# Covering a Methionine-Rich Helical Face: A Minibinder Worked Through Step by Step

The target is an Apea-like HEPN domain-containing protein from *Streptomyces*; the sequence shown may be one domain of it. The binding site lies almost entirely on helices and poses a mixed chemical problem. Its middle is greasy, with Met11, Met17, Met21, Met138, Met141 and Val142. Around and among these sit groups that want polar or charged partners: Arg18, Asp131, Thr139 and Lys146. A binder must cover the first kind without stranding the second.

Target sequence: MFQLVGQMVSMAAYLEMRLQMLATQLVETPYAAHWINGENSSRVIKLIGDIAKERPDVSSARRSELQMILGECTRLFTRRHGYVHGAWSIDAAAPDERGSWQTMRFTRGKHTPTFAPLSPEDLADLIRGFDEALSKVMTWMVDQIKLQSGVPIQDAEDGSNISEAKHD

The starting binder is a 64-residue minibinder that meets this site with its second and third helices.

Starting binder sequence: MSFIEKMKELAKKFKSLKKKTDKADVLAEMHNLLKGYMKNHSDGKKQIIGFKIGMKVSRLFMKL

This is the structural model for those sequences.
Amino acid sequence: MFQLVGQMVSMAAYLEMRLQMLATQLVETPYAAHWINGENSSRVIKLIGDIAKERPDVSSARRSELQMILGECTRLFTRRHGYVHGAWSIDAAAPDERGSWQTMRFTRGKHTPTFAPLSPEDLADLIRGFDEALSKVMTWMVDQIKLQSGVPIQDAEDGSNISEAKHD
Amino acid sequence: MSFIEKMKELAKKFKSLKKKTDKADVLAEMHNLLKGYMKNHSDGKKQIIGFKIGMKVSRLFMKL
């Protein structure tokens, strides 16, 4: 259980680092790292989205794809926040031997916390989510570099699906 | 070849390339290898090694 939490937190930290690097690349000033490093992930995500709207070398289609990726990142970080707080509350509540772990969360506008089961399957799913988001952010960034350099974007497949499809 | 040796070879390849797009492809390969290492290893010592190498990969991105 705690090894899975540590792994999830590590993957989340990598996603934060990659988002900071994407923001730095989009700003295109050597001083951007000074302004971006140490910012929370929600501010970095907003900055990325705002810059992508203004850059002429980011097409509307790529902008839409980026917004979907950033939304995914926001949801993953929200889930991580709940698990980190819940893990601390369970240690205070003395979990039973059946391995039933619970998260405790305070909801905005409510006076009582909510409790939810914590499971290895939910942690593994969150790790997979961070893994997928890391790949999408990296692919988007490399593809943007290539498009700005006039290089074709590499397909996810081997590229065997060119004009030979019977669907014409 | 070990994870560290693979990462050292990829870093050398990055430094030997001239085109920004070729460098970016090598960084993407390093990123995927690091991500797989971190996903498959939950041991705290291996996580620390992964973080240290992740910082080096980030520094290469800054040189891109």

On helix 2, binder His31 reaches the target's Arg18, while Lys35 and Lys39 pair with Asp131. On helix 3, Phe51 and Phe61 supply aromatic surface. Everything below, structures and outcomes alike, is computed from predicted complexes and not measured at the bench. Each step is compared with the baseline, the best design so far.

## Step 1: Glutamine in place of Ala24, arginine in place of Lys35

Both positions are on helix 2. Ala24 rests against the target's Ile145. Lys35 forms a salt bridge with Asp131, hydrogen-bonds to Ser135 and lies against Leu134.

Swap in both replacements and the binder ends up, by prediction, a weaker binder. The baseline is kept. Neither new side chain is placed reliably enough to describe its contacts. One possible reason is that glutamine brings a larger, polar group to a spot beside greasy Ile145, but the pair cannot be separated.

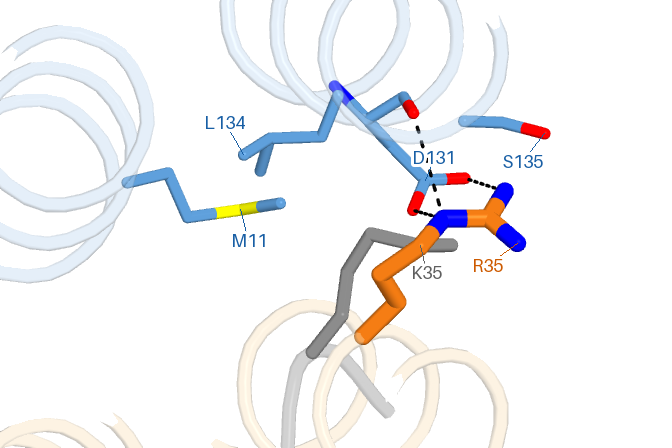
Arginine in place of binder Lys35, with the old side chain in gray, the new one in orange and target residues, including Asp131, Leu134 and Ser135, in blue. Dashes in these pictures mark polar contacts in a single prediction; the text goes by what most predictions agree on, which may be fewer bonds.

## Step 2: Lysine in place of Met55, asparagine in place of Met62

These are helix 3 positions. Met55 sits against the target's Met17, and Met62 against Met21 and Thr24.

For the double variant, predicted affinity for the target relative to the baseline rises. Both replacements are carried forward. Lys55 now only grazes Met17, and Asn62 only grazes Thr24. Elsewhere, His31 gains a hydrogen bond to Tyr14, while Gly50 loses its backbone one to the same residue. Polar side chains may simply suit positions with so little target contact; which of the two matters more is unknown.

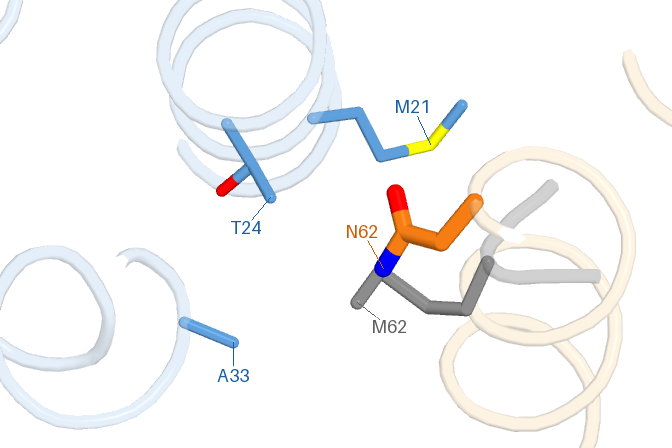
Asparagine in place of binder Met62, near target residues Met21 and Thr24.

## Step 3: Leucine in place of Ala28

Ala28, in the middle of helix 2, is too short to do more than brush the target's Met138 and Val142.

It would seem that leucine at position 28 leaves predicted affinity for the target much higher. It joins the baseline. Leu28 rests fully against Met138 and Val142, and Phe61 also reaches Val142. The likely reason is size: a larger greasy side chain covers greasy surface that alanine leaves open.

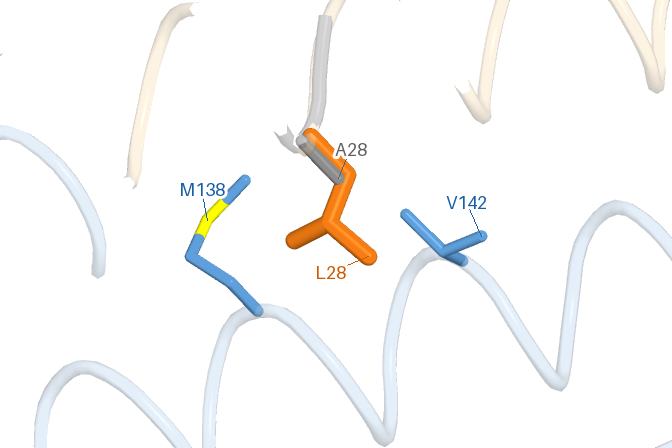
Leucine in place of binder Ala28, facing target residues Met138 and Val142.

## Step 4: Phenylalanine in place of His31, phenylalanine in place of Gly54

His31 is a hub on helix 2, hydrogen-bonding to the target's Tyr14 and Arg18 and lying against both, as well as Leu134 and Met138. Gly54, on helix 3, offers a backbone hydrogen bond to Arg18.

Swap in both phenylalanines and the binder is predicted to end up far weaker. The baseline does not change. The new side chains have no dependable placement. Phenylalanine's side chain cannot replace histidine's hydrogen bonds, which may account for part of the loss, though Gly54 changed too.

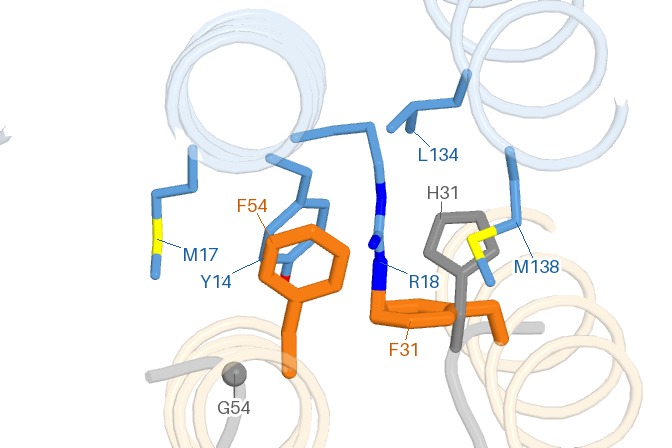
Phenylalanine in place of binder His31 and Gly54, near target residues Tyr14, Arg18 and Leu134.

## Step 5: Phenylalanine in place of His31, arginine in place of Phe51

His31 has the contacts just described. Phe51, on helix 3, nestles against the target's Ala13, Tyr14 and Met17.

For this double variant, predicted affinity for the target relative to the baseline falls sharply, and neither replacement is kept. Phe31 still covers Arg18 and Met138 and adds Met21, but its hydrogen bonds are gone. Arg51 finds no lasting partner on the target. A charged side chain is probably a poor substitute for an aromatic one here, although the two changes cannot be told apart.

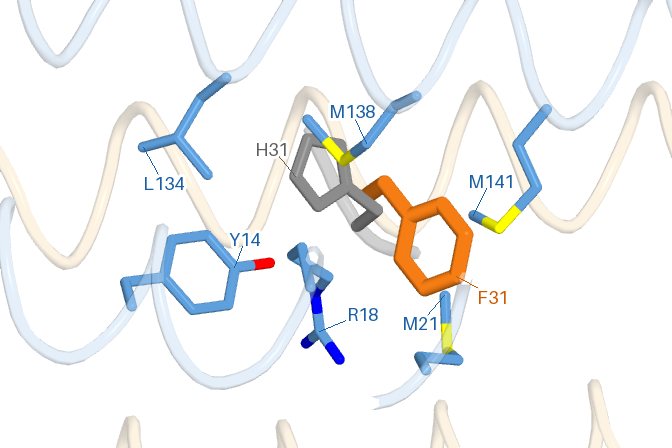
Phenylalanine in place of binder His31, near target residues Tyr14, Arg18, Met21 and Met138.

## Step 6: Phenylalanine in place of Gly54

This step tests position 54 by itself. Glycine has no side chain, and its contribution is the backbone hydrogen bond to the target's Arg18.

It would seem that phenylalanine at position 54 leaves predicted affinity for the target lower. Gly54 stays. Phe54 gains contact with Tyr14, Met17 and Arg18, yet the backbone bond disappears, His31 loses its hold on Tyr14, and Phe51 leaves Ala13. The bulky ring may be displacing neighbors that were already well placed.

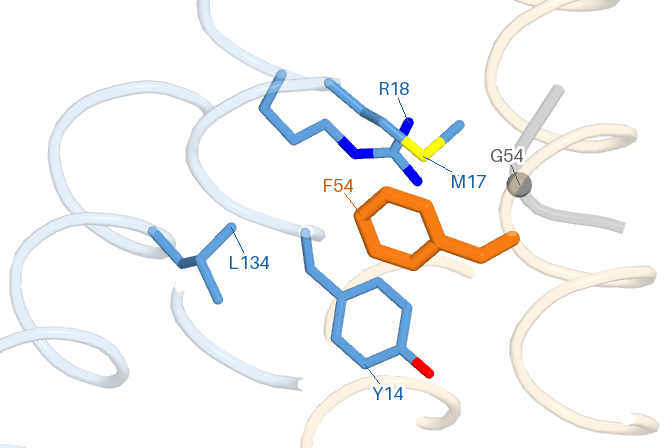
Phenylalanine in place of binder Gly54, near target residues Tyr14, Met17 and Arg18.

## Step 7: Isoleucine in place of Leu28

Leu28 lies against the target's Met138 and Val142. Isoleucine has the same atoms in a different branching pattern.

Swap in isoleucine and the binder ends up, in the prediction, a far weaker binder. Leu28 remains in the baseline. Ile28 touches the same two residues, and the only listed loss is Asn62's contact with Thr24. Side-chain shape may matter here, but the contacts do not explain so large a drop.

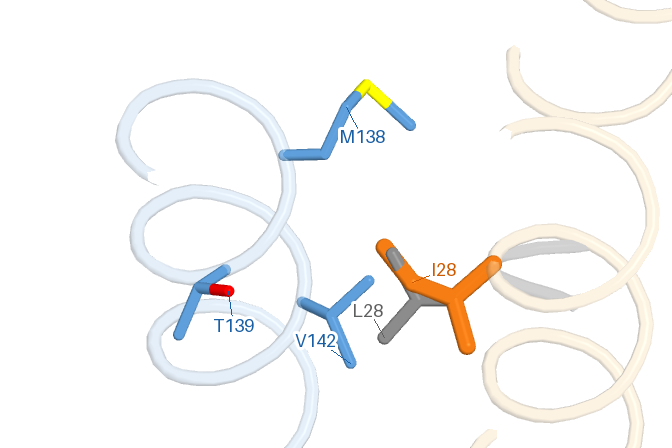
Isoleucine in place of binder Leu28, near target residues Met138, Thr139 and Val142.

## Step 8: Asparagine in place of Ser58

Ser58, on helix 3, hydrogen-bonds to the target's Arg18 and rests against Met21.

For the asparagine variant, predicted affinity for the target relative to the baseline falls, so Ser58 is retained. Asn58 keeps both contacts. What goes missing is nearby: Gly54's backbone hydrogen bond to Arg18 and Asn62's contact with Thr24. The extra size of asparagine may disturb these neighbors.

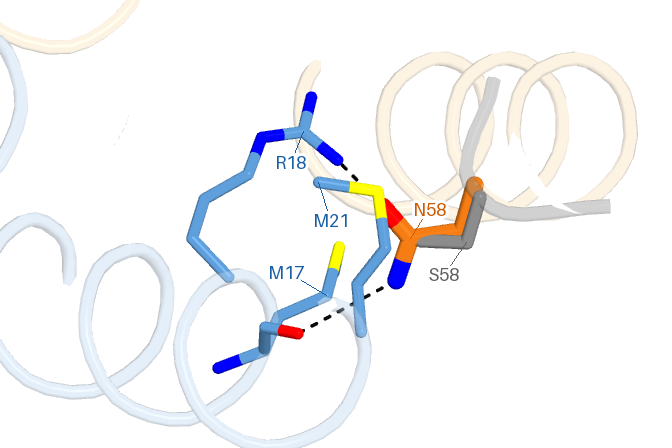
Asparagine in place of binder Ser58, near target residues Met17, Arg18 and Met21.

## Step 9: Glutamine in place of Leu28, tyrosine in place of Ser58

Leu28 covers the target's Met138 and Val142; Ser58 serves Arg18 and Met21.

It would seem that this pair leaves predicted affinity for the target much lower. The baseline keeps Leu28 and Ser58. Gln28 holds its greasy contacts and adds a hydrogen bond to Thr139. Tyr58 hydrogen-bonds to Thr24 and Asn37 and lies against Gln20 and Met21, but gives up Arg18. Gly54 loses its bond to Arg18 as well, so this charged residue is probably less well satisfied. The share of each replacement is unresolved.

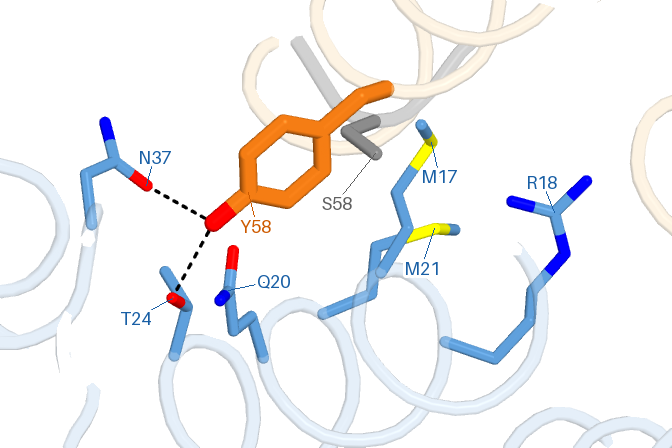
Tyrosine in place of binder Ser58, near target residues Arg18, Met21, Thr24 and Asn37.

## Step 10: Serine in place of Met38, threonine in place of Lys39

Near the end of helix 2, Met38 lightly touches the target's Ser10 and Met11. Lys39 does more: a salt bridge with Asp131, contact with Met11 and Ile127, and a backbone hydrogen bond to Gln7.

Swap in both replacements and the binder is predicted to end up much weaker. Neither is adopted. Ser38 takes up a backbone bond to Gln7, and Thr39 hydrogen-bonds to Asp131. Threonine carries no charge, so it cannot restore the salt bridge, a plausible part of the loss. His31 also loses several contacts.

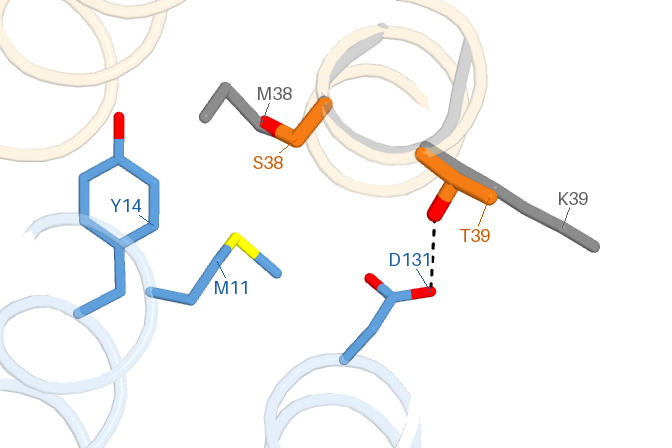
Threonine in place of binder Lys39 and serine in place of Met38, with the old binder laid onto the new pose near target residues Met11, Tyr14 and Asp131.

## Step 11: Glutamine in place of Asp25, tyrosine in place of Ser58, methionine in place of Phe61

Asp25, on helix 2, forms a salt bridge with the target's Lys146. Ser58 bonds to Arg18. Phe61, near the end of helix 3, spreads across Met21, Met138, Met141, Val142 and Ile145, with a backbone hydrogen bond to Gln25.

For the triple variant, predicted affinity for the target relative to the baseline falls by a wide margin, and all three original residues stay. Gln25 keeps only a hydrogen bond to Lys146, Tyr58 touches Met17, and Met61 reaches just Arg18, Met21 and Met138. The shrunken greasy contact at position 61 is a likely contributor, but no single change can be blamed.

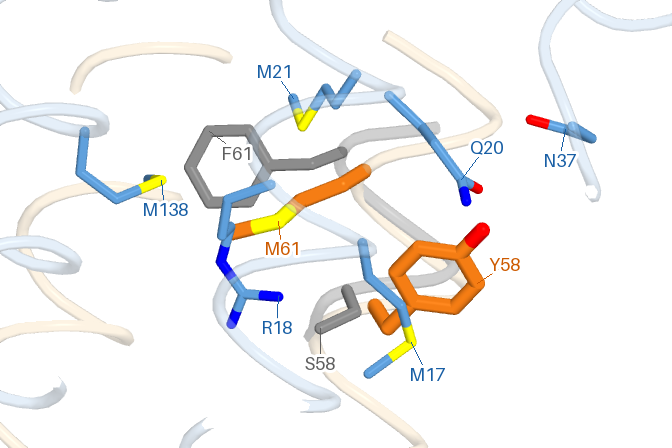
Methionine in place of binder Phe61 and tyrosine in place of Ser58, with the old binder laid onto the new pose near target residues Met17, Arg18, Met21 and Met138.

## Step 12: Tyrosine in place of Leu28, aspartate in place of Gly54, phenylalanine in place of Lys55

Leu28 covers the target's Met138 and Val142, Gly54 makes its backbone bond to Arg18, and Lys55 skims Met17.

It would seem that this trio leaves predicted affinity for the target far lower. The baseline is untouched. Tyr28 keeps its greasy contacts and hydrogen-bonds to Thr139, Asp54 forms a salt bridge with Arg18, and Phe55 still only skims Met17. These look like gains on paper. Phe51 loses Met17 and Phe61 loses Met138, so disturbed aromatic packing may outweigh them.

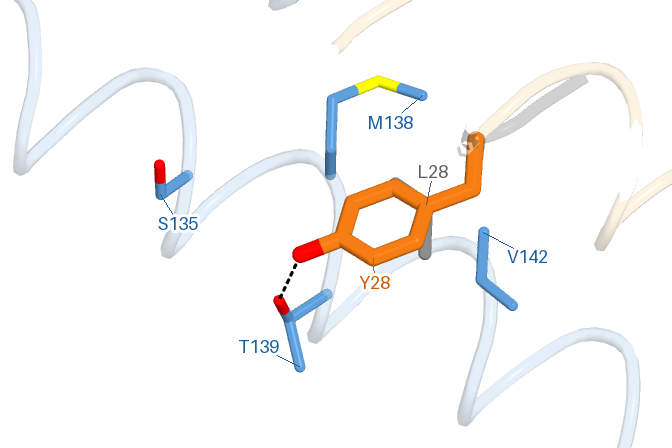
Tyrosine in place of binder Leu28, near target residues Met138, Thr139 and Val142.

## Step 13: Glutamate in place of Leu28, isoleucine in place of Leu34, leucine in place of Ser42

Leu28 has its usual partners. Leu34, on helix 2, rests against the target's Tyr14. Ser42, in the loop after helix 2, touches Gly6.

Swap in all three and the binder ends up, by prediction, a stronger binder. All three enter the baseline. Glu28 still lies along Met138 and Val142 and now hydrogen-bonds to Thr139. Ile34 stays on Tyr14, while Leu42 reaches Gln3, Leu4 and Gln7. Leucine's larger greasy surface may help in the loop, but the credit cannot be divided.

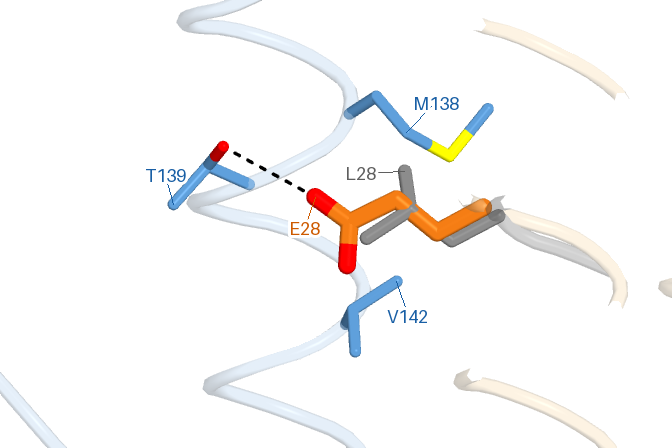
Glutamate in place of binder Leu28, near target residues Met138, Thr139 and Val142.

## Step 14: Alanine in place of Thr21, phenylalanine in place of Gly54

Thr21, early in helix 2, contacts the target's Lys146 and Val151. Gly54 still contributes its backbone bond to Arg18.

For this double variant, predicted affinity for the target relative to the baseline falls steeply. Thr21 and Gly54 are kept. Ala21 holds on to Val151 only, as its smaller size would suggest. Phe54 again lies against Tyr14, Met17 and Arg18, and again His31 loses Tyr14. The two effects remain entangled.

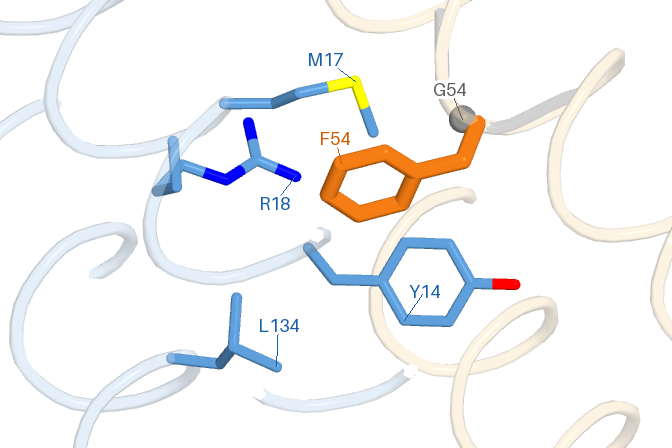
Phenylalanine in place of binder Gly54, near target residues Tyr14, Met17, Arg18 and Leu134.

## Step 15: Phenylalanine in place of Lys15, alanine in place of Thr21, phenylalanine in place of Gly54

This set adds a change on helix 1, where Lys15 has no lasting contact with the target. Thr21 and Gly54 have the roles already given.

It would seem that the three together leave predicted affinity for the target much lower, and the baseline stands. Phe15 does not meet the target either. Ala21 again loses Lys146, and His31 loses its contact with Tyr14 and its bond to the backbone of Leu134. Bulk at position 54 is a plausible cause, not an isolated one.

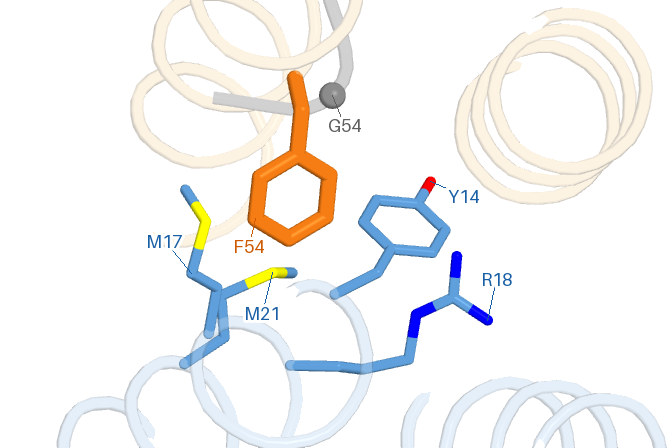
Phenylalanine in place of binder Gly54, near target residues Tyr14, Met17, Arg18 and Met21.

## Step 16: Phenylalanine in place of His31, arginine in place of Phe51, glutamate in place of Lys56

His31 hydrogen-bonds to the target's Tyr14, Arg18 and the backbone of Leu134. Phe51 covers Ala13, Tyr14 and Met17. Lys56, on helix 3, has no lasting target contact.

Swap in all three and the binder is predicted to end up far weaker. None is carried forward. Phe31 touches Arg18, Met21 and Met138 without any hydrogen bond, while Arg51 and Glu56 settle on nothing. Loss of polar partners at 31 and aromatic surface at 51 would fit the result, though they change together.

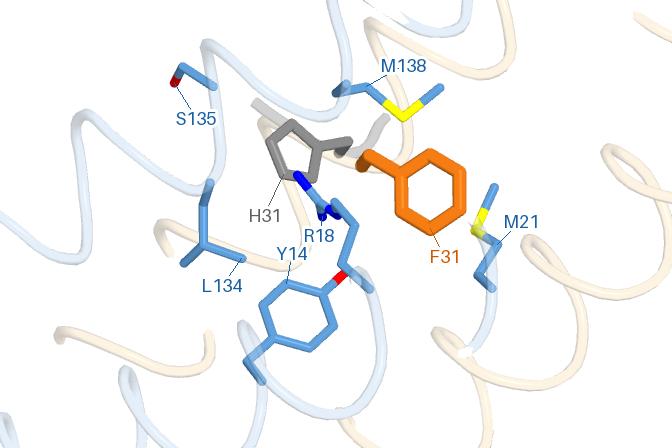
Phenylalanine in place of binder His31, near target residues Tyr14, Arg18, Met21 and Leu134.

## Step 17: Tryptophan in place of Glu28

Glu28 lies along the target's Met138 and Val142 and hydrogen-bonds to Thr139.

For the tryptophan variant, predicted affinity for the target relative to the baseline falls. Glu28 stays. Trp28 keeps both greasy contacts but not the bond to Thr139, and His31 loses its bond to the backbone of Leu134. The missing polar contact is one likely reason.

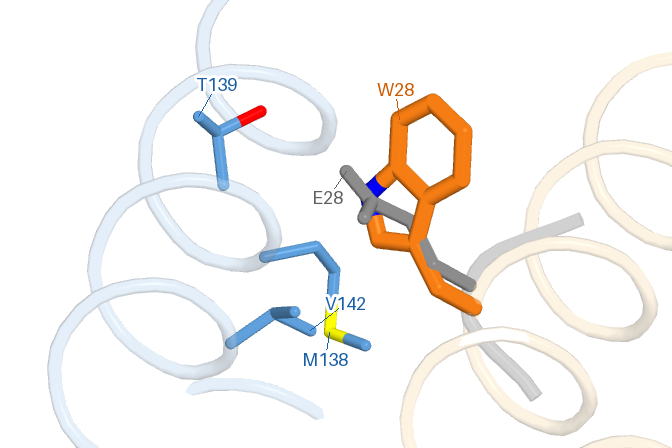
Tryptophan in place of binder Glu28, near target residues Met138, Thr139 and Val142.

## Step 18: Arginine in place of Lys20, phenylalanine in place of Asn32, phenylalanine in place of Lys39

All three sit on helix 2. Lys20 rests against the target's Ile145, Asn32 grazes Ser135, and Lys39 has its salt bridge with Asp131, contact with Met11 and backbone bond to Gln7.

It would seem that this trio leaves predicted affinity for the target about where it was. The baseline is retained. Arg20 makes only light contact, and Phe32 sits against Ser135. Phe39 loses the salt bridge but keeps the backbone bond and touches Met11, Ile127, Arg128 and Asp131. Added greasy contact may offset the lost charge pairing.

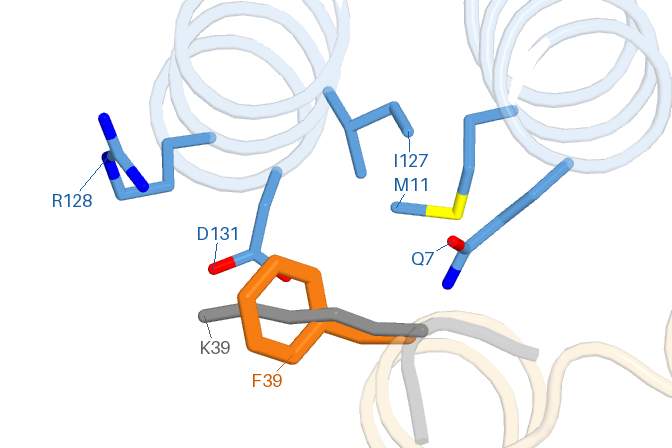
Phenylalanine in place of binder Lys39, near target residues Gln7, Met11, Ile127 and Asp131.

## The best design

The overall best is the design from Step 13. It differs from the start by Glu28, Ile34, Leu42, Lys55 and Asn62, and is predicted to bind far more strongly.

Final binder sequence: MSFIEKMKELAKKFKSLKKKTDKADVLEEMHNLIKGYMKNHLDGKKQIIGFKIGKKVSRLFNKL

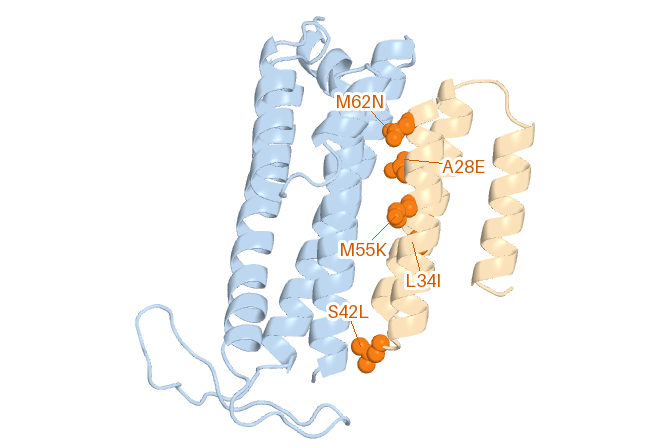
The whole final complex, with the target in pale blue, the binder in pale orange and the side chains that differ from the start as orange spheres.

## What this target wants from a binder

The predictions favor a binder whose helices 2 and 3 cover the methionines while keeping polar groups on Arg18, Thr139, Asp131 and Lys146.

Position 28 is the most informative. Leucine is clearly favored over alanine and isoleucine, and glutamate over tryptophan. Glutamate replaced leucine only alongside two other changes, so its own advantage is unproven. A bond to Thr139 is not enough by itself: glutamine and tyrosine made it too, in sets that fared badly.

Around Arg18, small residues are favored on helix 3. Glycine at 54 is preferred to phenylalanine, and serine at 58 to asparagine, each in a single-change test. Histidine at 31 looks valuable for its hydrogen bonds, and phenylalanine at 51 and 61 for aromatic cover, but their replacements were always tested in company.

At the edges, lysine at 55 and asparagine at 62 are favored as a pair, and leucine at 42 as part of a trio. Aspartate at 25 and lysine at 35 offer sensible charge pairing, again without isolated tests. Lysine at 39 does the same, yet a set containing phenylalanine there held level, so that charge may be replaceable.

What to avoid, then, is bulk at 54 or 58, and probably the loss of polar groups at 31 or of aromatic surface at 51. A new contact is no guarantee of a gain: several replacements made one while their neighbors lost theirs.